Side-chain substitutions in a minibinder against a HIRAN domain

The target was a HIRAN domain-containing protein from Bacillota.

Target sequence: MAEKYISVVGVCHYFGADIFKVGQKIILRKDFDNKHDDEAIQAELDTIGKVGYVANSYQTVAKGTRSAGRIYDTFEDVCMGQVAFIVKDTIIVKLLGNEESA

Starting binder sequence: GYYPNVRIEVRRRDGRVTVTLIFDDGSRVTVTFDESELERRPKKGYYREARQRRTSPNPNLPFKSFEVYLLRDVDGRLFVLIFFDSSGPVFQPV

Structure prediction before any mutation:
Amino acid sequence: MAEKYISVVGVCHYFGADIFKVGQKIILRKDFDNKHDDEAIQAELDTIGKVGYVANSYQTVAKGTRSAGRIYDTFEDVCMGQVAFIVKDTIIVKLLGNEESA
Amino acid sequence: GYYPNVRIEVRRRDGRVTVTLIFDDGSRVTVTFDESELERRPKKGYYREARQRRTSPNPNLPFKSFEVYLLRDVDGRLFVLIFFDSSGPVFQPV
């Protein structure tokens, strides 16, 4: 698969899945202060702020997508994604290209 | 997840998408969509979806049911998204 996907999870702890729209740009920012996951990448919507996290556990990562840990070292602080699908509380996000990928 | 080893084989032919799930015990379940199903359901924003639900083929497998979604994005590309009742989904292009 030439294109790379991640999932945004934990949305029920913020604003839920209903605030996402297909085609919407998503800011993926490393959460350096996360005490529970040293590979944490938070998802943000430009005018709202934090809306979830990139999946990084066996229970949350969609097989066939990339976990937060797998993409963590491909960018410095921030990379961008675009919402591809919203199914149940699962937000599938296409990673947009970045030149900082190793 | 409790079931990381499912294998998914997807075939698109003659306007049909056939998804075969192959489980650890060797059992197989095949789900077939007619691509016209994507046009019969109410539109869900900018993409189309069709869904089929199945029960586990064997009571010894660590799940009771699963749902298979056929998804078509805004560019017309097809994907399969599968939810198991106790684990995260499987996402795979067609």

All structures were computed, so every effect on binding is a prediction and not a measurement.

The first variant carried F79M. In the starting binder, which served as the baseline, the strand residue Phe79 lay against target Tyr5 and Phe85. Predicted binding was reduced. Methionine still reached both residues, so its flexible chain probably fitted these aromatic rings less well than another ring did.

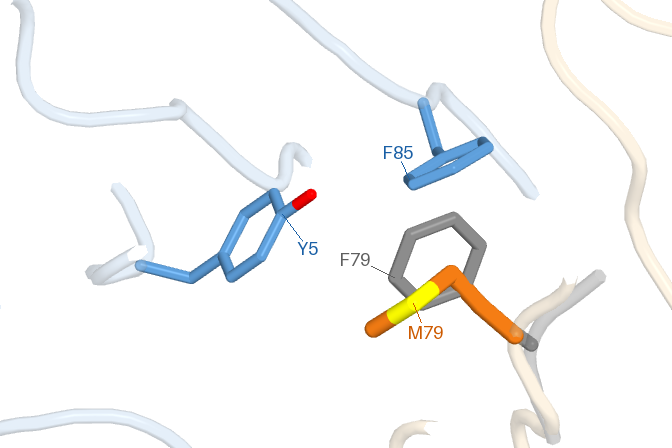
F79M is shown beside target Tyr5 and Phe85, with the old side chain gray, the new one orange and target residues blue. In every panel, a dashed line is a polar contact in that particular model; the description keeps to bonds found in a majority of the models.

P89D and F91N were made together. In the binder, loop residue Pro89 touched target Ala62, strand residue Phe91 sat among target Tyr5, Thr65, Phe85 and Ile92, and both formed backbone hydrogen bonds with target Lys63. The predicted loss was large. The binder could no longer be placed reliably, perhaps because polar groups suited this mostly nonpolar surface poorly.

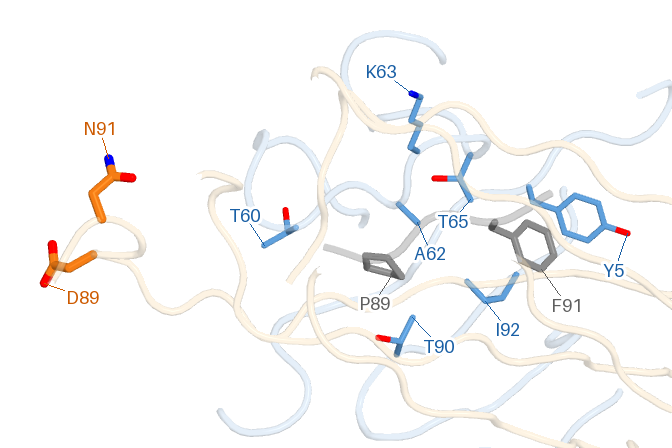
P89D and F91N are overlaid on the baseline pose near target Tyr5, Ala62, Lys63, Thr65 and Ile92.

Y47N replaced a loop tyrosine that contacted target Val22 and Phe85 and hydrogen-bonded to the backbone of Ile86. The modelled interaction got stronger, and this variant became the baseline. Asn47 kept the hydrogen bond and lay against target Phe85 and Ile86. Binder Gly45 gained a backbone hydrogen bond with target Val22, and binder Tyr3 met target Lys63. The smaller side chain may have let the loop settle more comfortably.

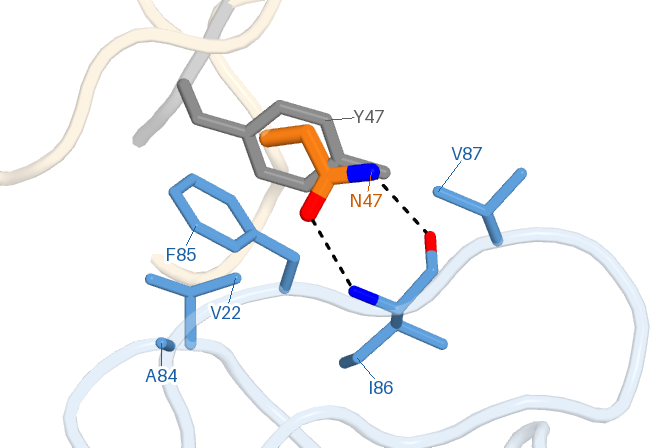
Y47N is shown with target Val22, Phe85 and Ile86.

N47I then exchanged that asparagine, with its contacts to target Phe85 and Ile86, for a nonpolar residue. Predicted binding was essentially unchanged, and Asn47 was retained. Isoleucine touched target Val22 and Phe85, while the hydrogen bonds from binder positions 45 and 47 disappeared. Nonpolar packing may have compensated for them.

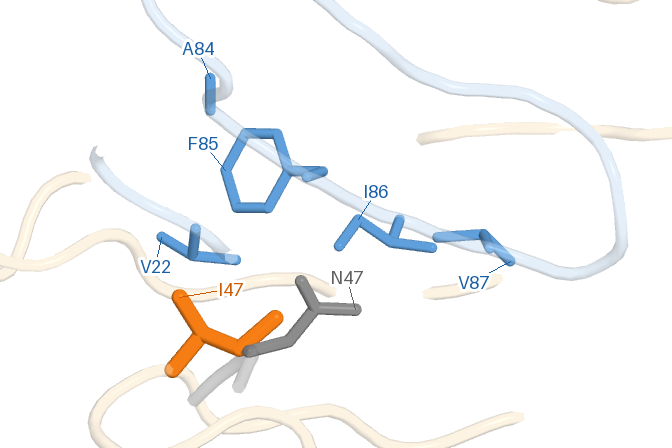
N47I is shown with target Val22, Phe85 and Ile86.

The next variant combined L71G, at a strand leucine covering target Phe85 and Val87, with F91Y, at the ring beside target Tyr5 and Ile92. It was predicted to destabilize the complex greatly. Gly71 hardly reached Phe85, and Tyr91 kept its backbone bond but rested on target Gly64 and Thr65. Both positions lost hydrophobic packing, and either could have been responsible.

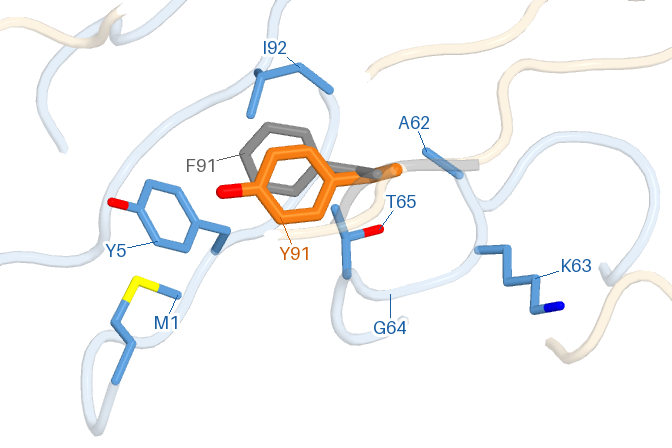
F91Y is shown among target Tyr5, Lys63, Gly64, Thr65 and Ile92.

E49D and L71E altered two binder strands, where Glu49 grazed target Ile86 and Val87 and Leu71 covered Phe85 and Val87. A large predicted loss followed. Asp49 made no lasting contact, Glu71 touched only Phe85, and the binder's Gly45 and Asn47 lost their hydrogen bonds to the target. Placing a carboxylate against a hydrophobic patch was a likely cost, although it was not tested alone.

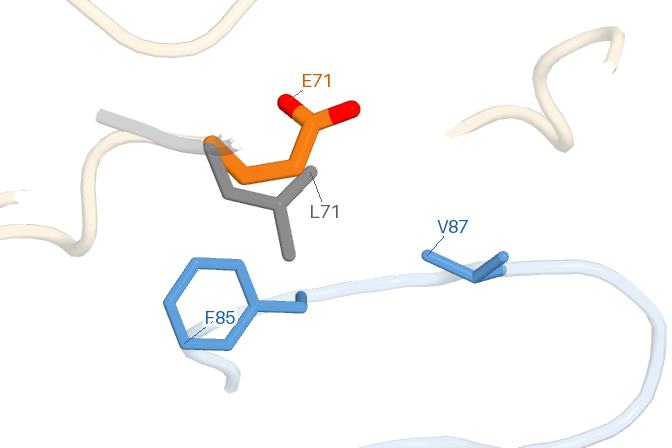
L71E is shown facing target Phe85 and Val87.

N47M was paired with F91D, replacing the asparagine bonded to target Ile86 and the ring lying among target Tyr5, Thr65, Phe85 and Ile92. The modelled interaction became much weaker. No dependable binding arrangement emerged, as in the earlier pair that put a small polar residue at position 91. That position was the common suspect, though the methionine may have contributed.

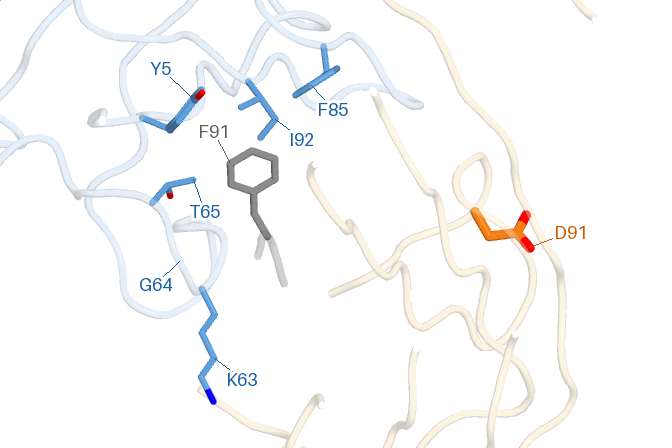
F91D is overlaid on the baseline pose near target Tyr5, Thr65, Phe85 and Ile92.

Y69R changed a strand tyrosine that rested on target Val87. This substitution was expected to reduce affinity. Arginine only brushed Val87, binder Leu71 lost touch with the same residue, and the salt bridge from binder Glu67 to target Lys88 was gone. The broad ring probably covered the valine better than a slender, charged chain could.

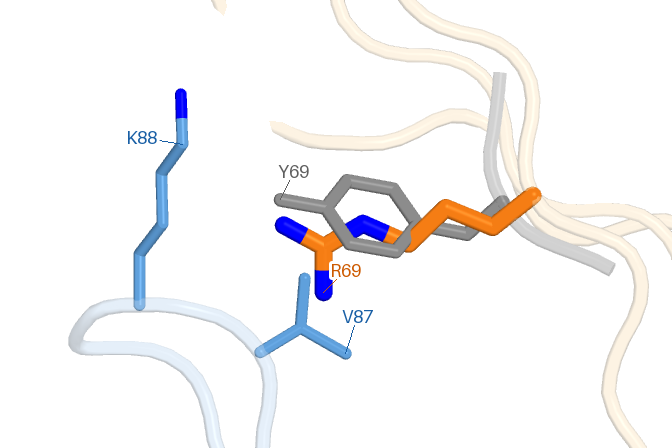
Y69R is shown beside target Val87 and Lys88.

Y3D and F79V came next. The binder's loop residue Tyr3 touched target Lys63 and hydrogen-bonded to the backbone of Val61, while Phe79 spanned target Tyr5 and Phe85. The result was a predicted loss. Asp3 had no stable partner, Val79 reached only Phe85, and binder Asn47 lost its packing. Removing either aromatic ring could have accounted for the decline.

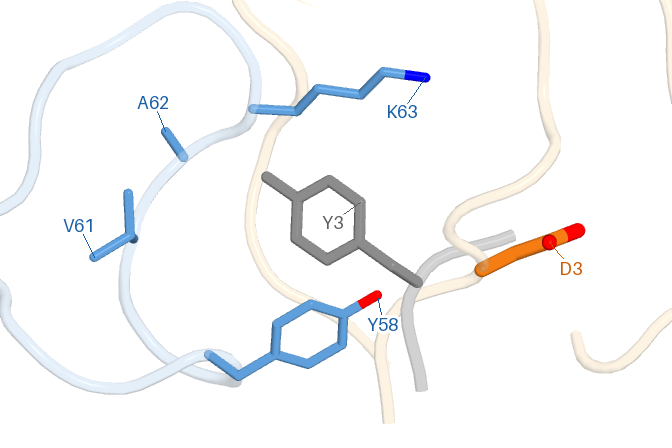
Y3D is shown near target Tyr58, Val61, Ala62 and Lys63.

L71I swapped the leucine over target Phe85 and Val87 for its isomer. Predicted binding was sharply reduced. Ile71 kept Phe85 but lost Val87, and new contacts elsewhere did not make up the difference. Because isoleucine is similarly hydrophobic but branches closer to the backbone, shape was the likely cause, although the contacts alone did not explain so large an effect.

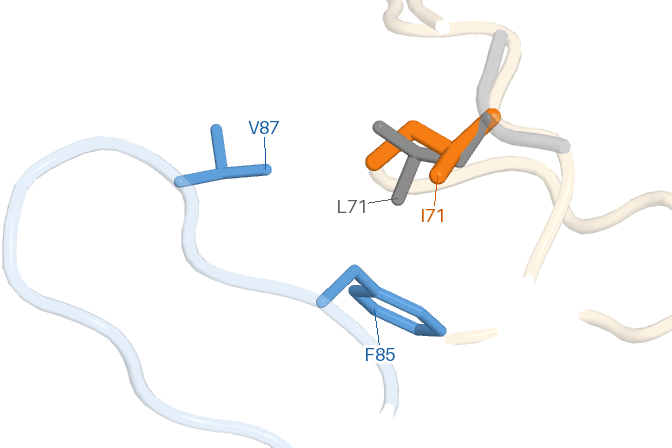
L71I is shown facing target Phe85 and Val87.

D73E and F79I changed neighboring binder strands, where Asp73 touched target Phe85 and Phe79 touched both Tyr5 and Phe85. The pair was predicted to destabilize the complex severely. Glu73 added a hydrogen bond to target Tyr5 and a salt bridge to target Lys94, but Ile79 no longer reached Tyr5. The new polar contacts apparently could not replace aromatic packing.

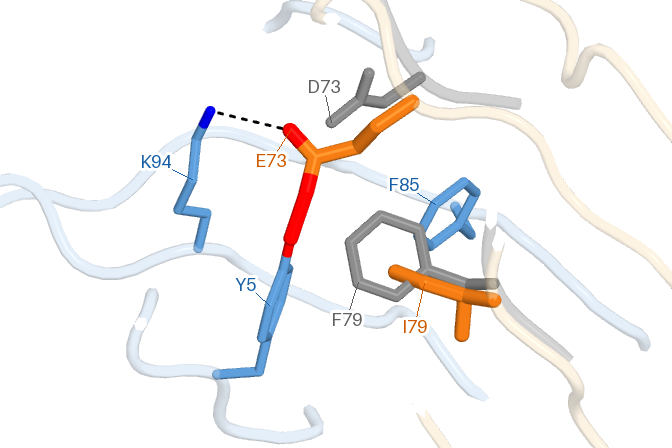
D73E and F79I are shown with target Tyr5, Phe85 and Lys94.

R77E reversed the charge of a strand arginine that formed a salt bridge with target Glu3 and lay near the positive target Lys94. There was no appreciable change in predicted binding, and the baseline kept Arg77. Glu77 made no persistent contact. Losing an attraction and a repulsion together may have left the balance about even.

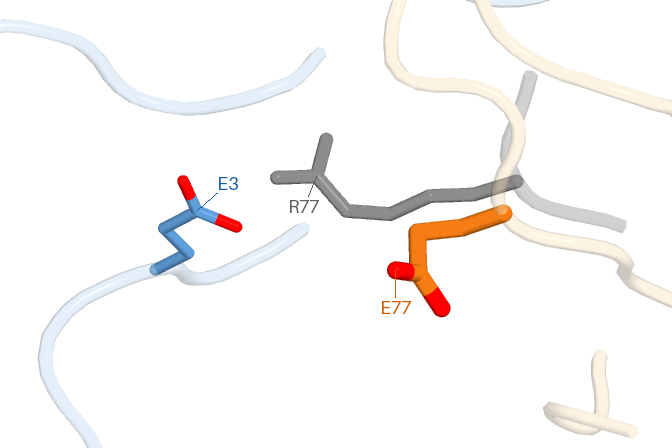
R77E is shown near target Glu3.

F79I was then made alone, again removing the ring that bridged target Tyr5 and Phe85. It gave a large predicted loss. Ile79 retained only Phe85, and binder Tyr3 lost its packing against target Lys63. This substitution was therefore damaging without D73E, probably because the shorter, branched side chain could not span both rings.

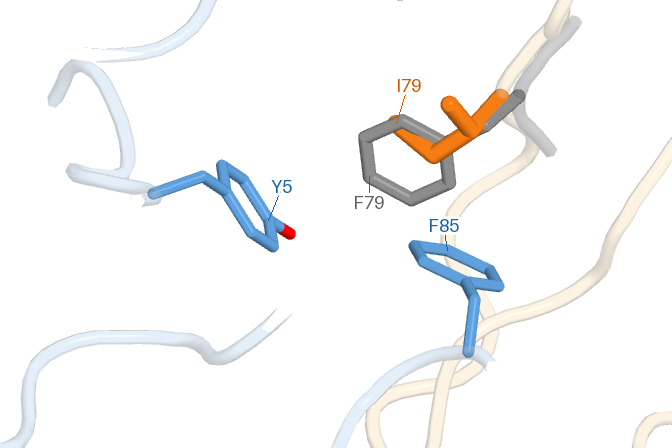
F79I is shown beside target Tyr5 and Phe85.

L71F was combined with F83I. Binder Leu71 covered target Phe85 and Val87, and Phe83, on the next strand, contacted target Val87, Lys88 and Thr90. The modelled interaction got weaker. Phe71 kept both partners, whereas Ile83 lost Thr90. Shorter reach at position 83 or extra bulk at position 71 could each have been the cause.

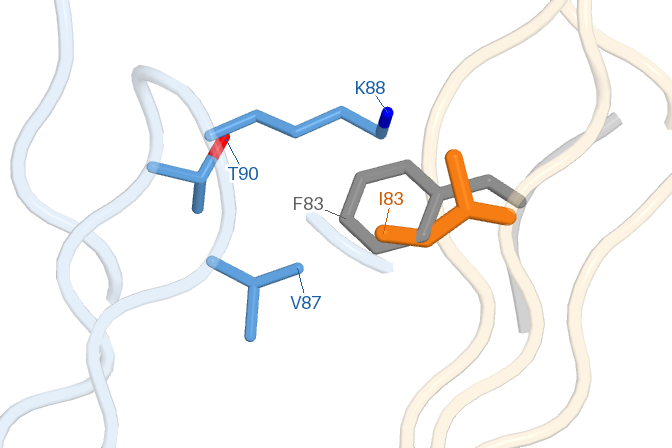
F83I is shown with target Val87, Lys88 and Thr90.

R72K and G88P altered two binder residues at the margin of the interface: Arg72, on a strand, skimmed target Phe85, and Gly88, in a loop, scarcely met target Gln59. Together they were expected to enhance affinity, and both entered the baseline. Lys72 remained peripheral, while Pro88 nestled against target Gln59 and Thr60. Proline may have added contact surface and stiffened the loop, but its effect was not separated from that of R72K.

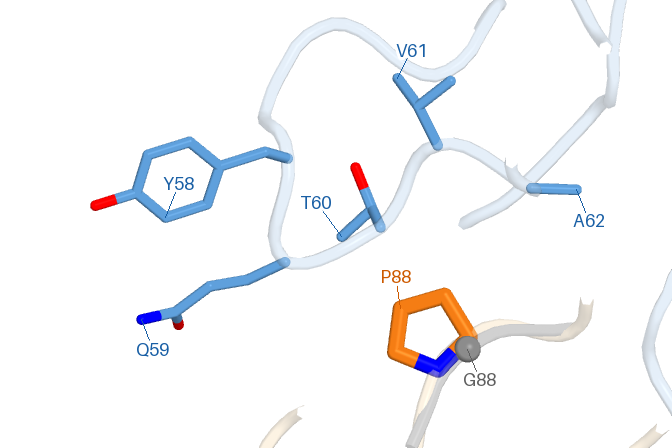
G88P is shown along the target loop from Tyr58 to Ala62, including Gln59 and Thr60.

On this baseline, F91I replaced the ring that contacted target Tyr5, Thr65, Phe85 and Ile92. Predicted binding stayed about the same, and Phe91 was kept. Ile91 preserved the backbone bond to target Lys63 and touched Gly64 and Phe85, while binder Tyr3 gained hydrogen bonds to the target backbone at Val61 and Lys63. A nonpolar side chain that still reached Phe85 seemed sufficient, perhaps helped by those bonds.

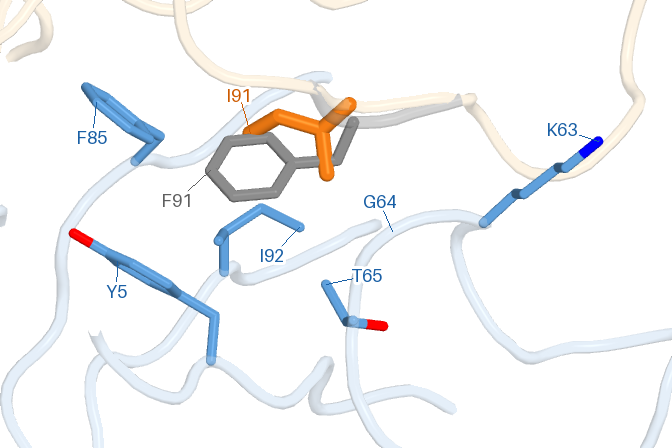
F91I is shown among target Tyr5, Lys63, Gly64, Thr65, Phe85 and Ile92.

The best design overall carried Y47N, R72K and G88P, which together gave a large predicted gain over the starting binder and a confidently modelled interface.

Final binder sequence: GYYPNVRIEVRRRDGRVTVTLIFDDGSRVTVTFDESELERRPKKGYNREARQRRTSPNPNLPFKSFEVYLLKDVDGRLFVLIFFDSSPPVFQPV

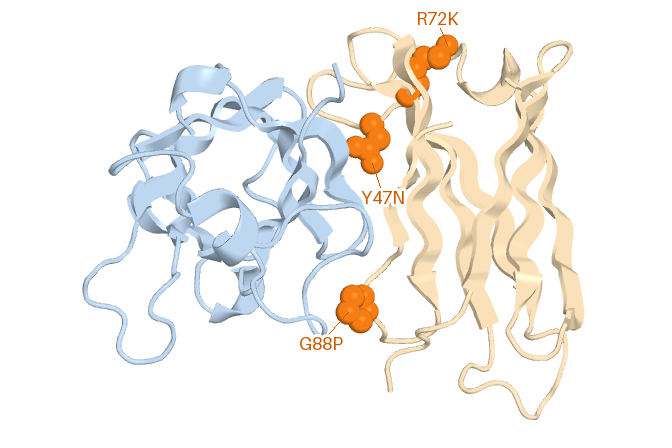
The final complex is shown with the target pale blue, the binder pale orange and the side chains changed by Y47N, R72K and G88P as orange spheres.

Taken together, the predictions favored a binder whose strands covered target Tyr5, Phe85 and Val87 with closely fitting hydrophobic side chains. Leucine was preferred at binder position 71, phenylalanine at 79 and tyrosine at 69, with Leu81 and Phe83 completing the cover over target Val87. Position 91 accepted phenylalanine or isoleucine, and its backbone joined that of Pro89 in bonding to target Lys63. In the binder's loops, the models favored asparagine or isoleucine over tyrosine at 47, and proline at 88 when accompanied by lysine at 72.

The predictions argued against isoleucine at 71 or 79, and against variants that put glycine or glutamate at 71, arginine at 69, or a small polar residue at 91. Salt bridges at the rim seemed to count for less: the one from binder Arg77 was dispensable, and a new one from position 73 did not rescue a variant lacking the ring at 79.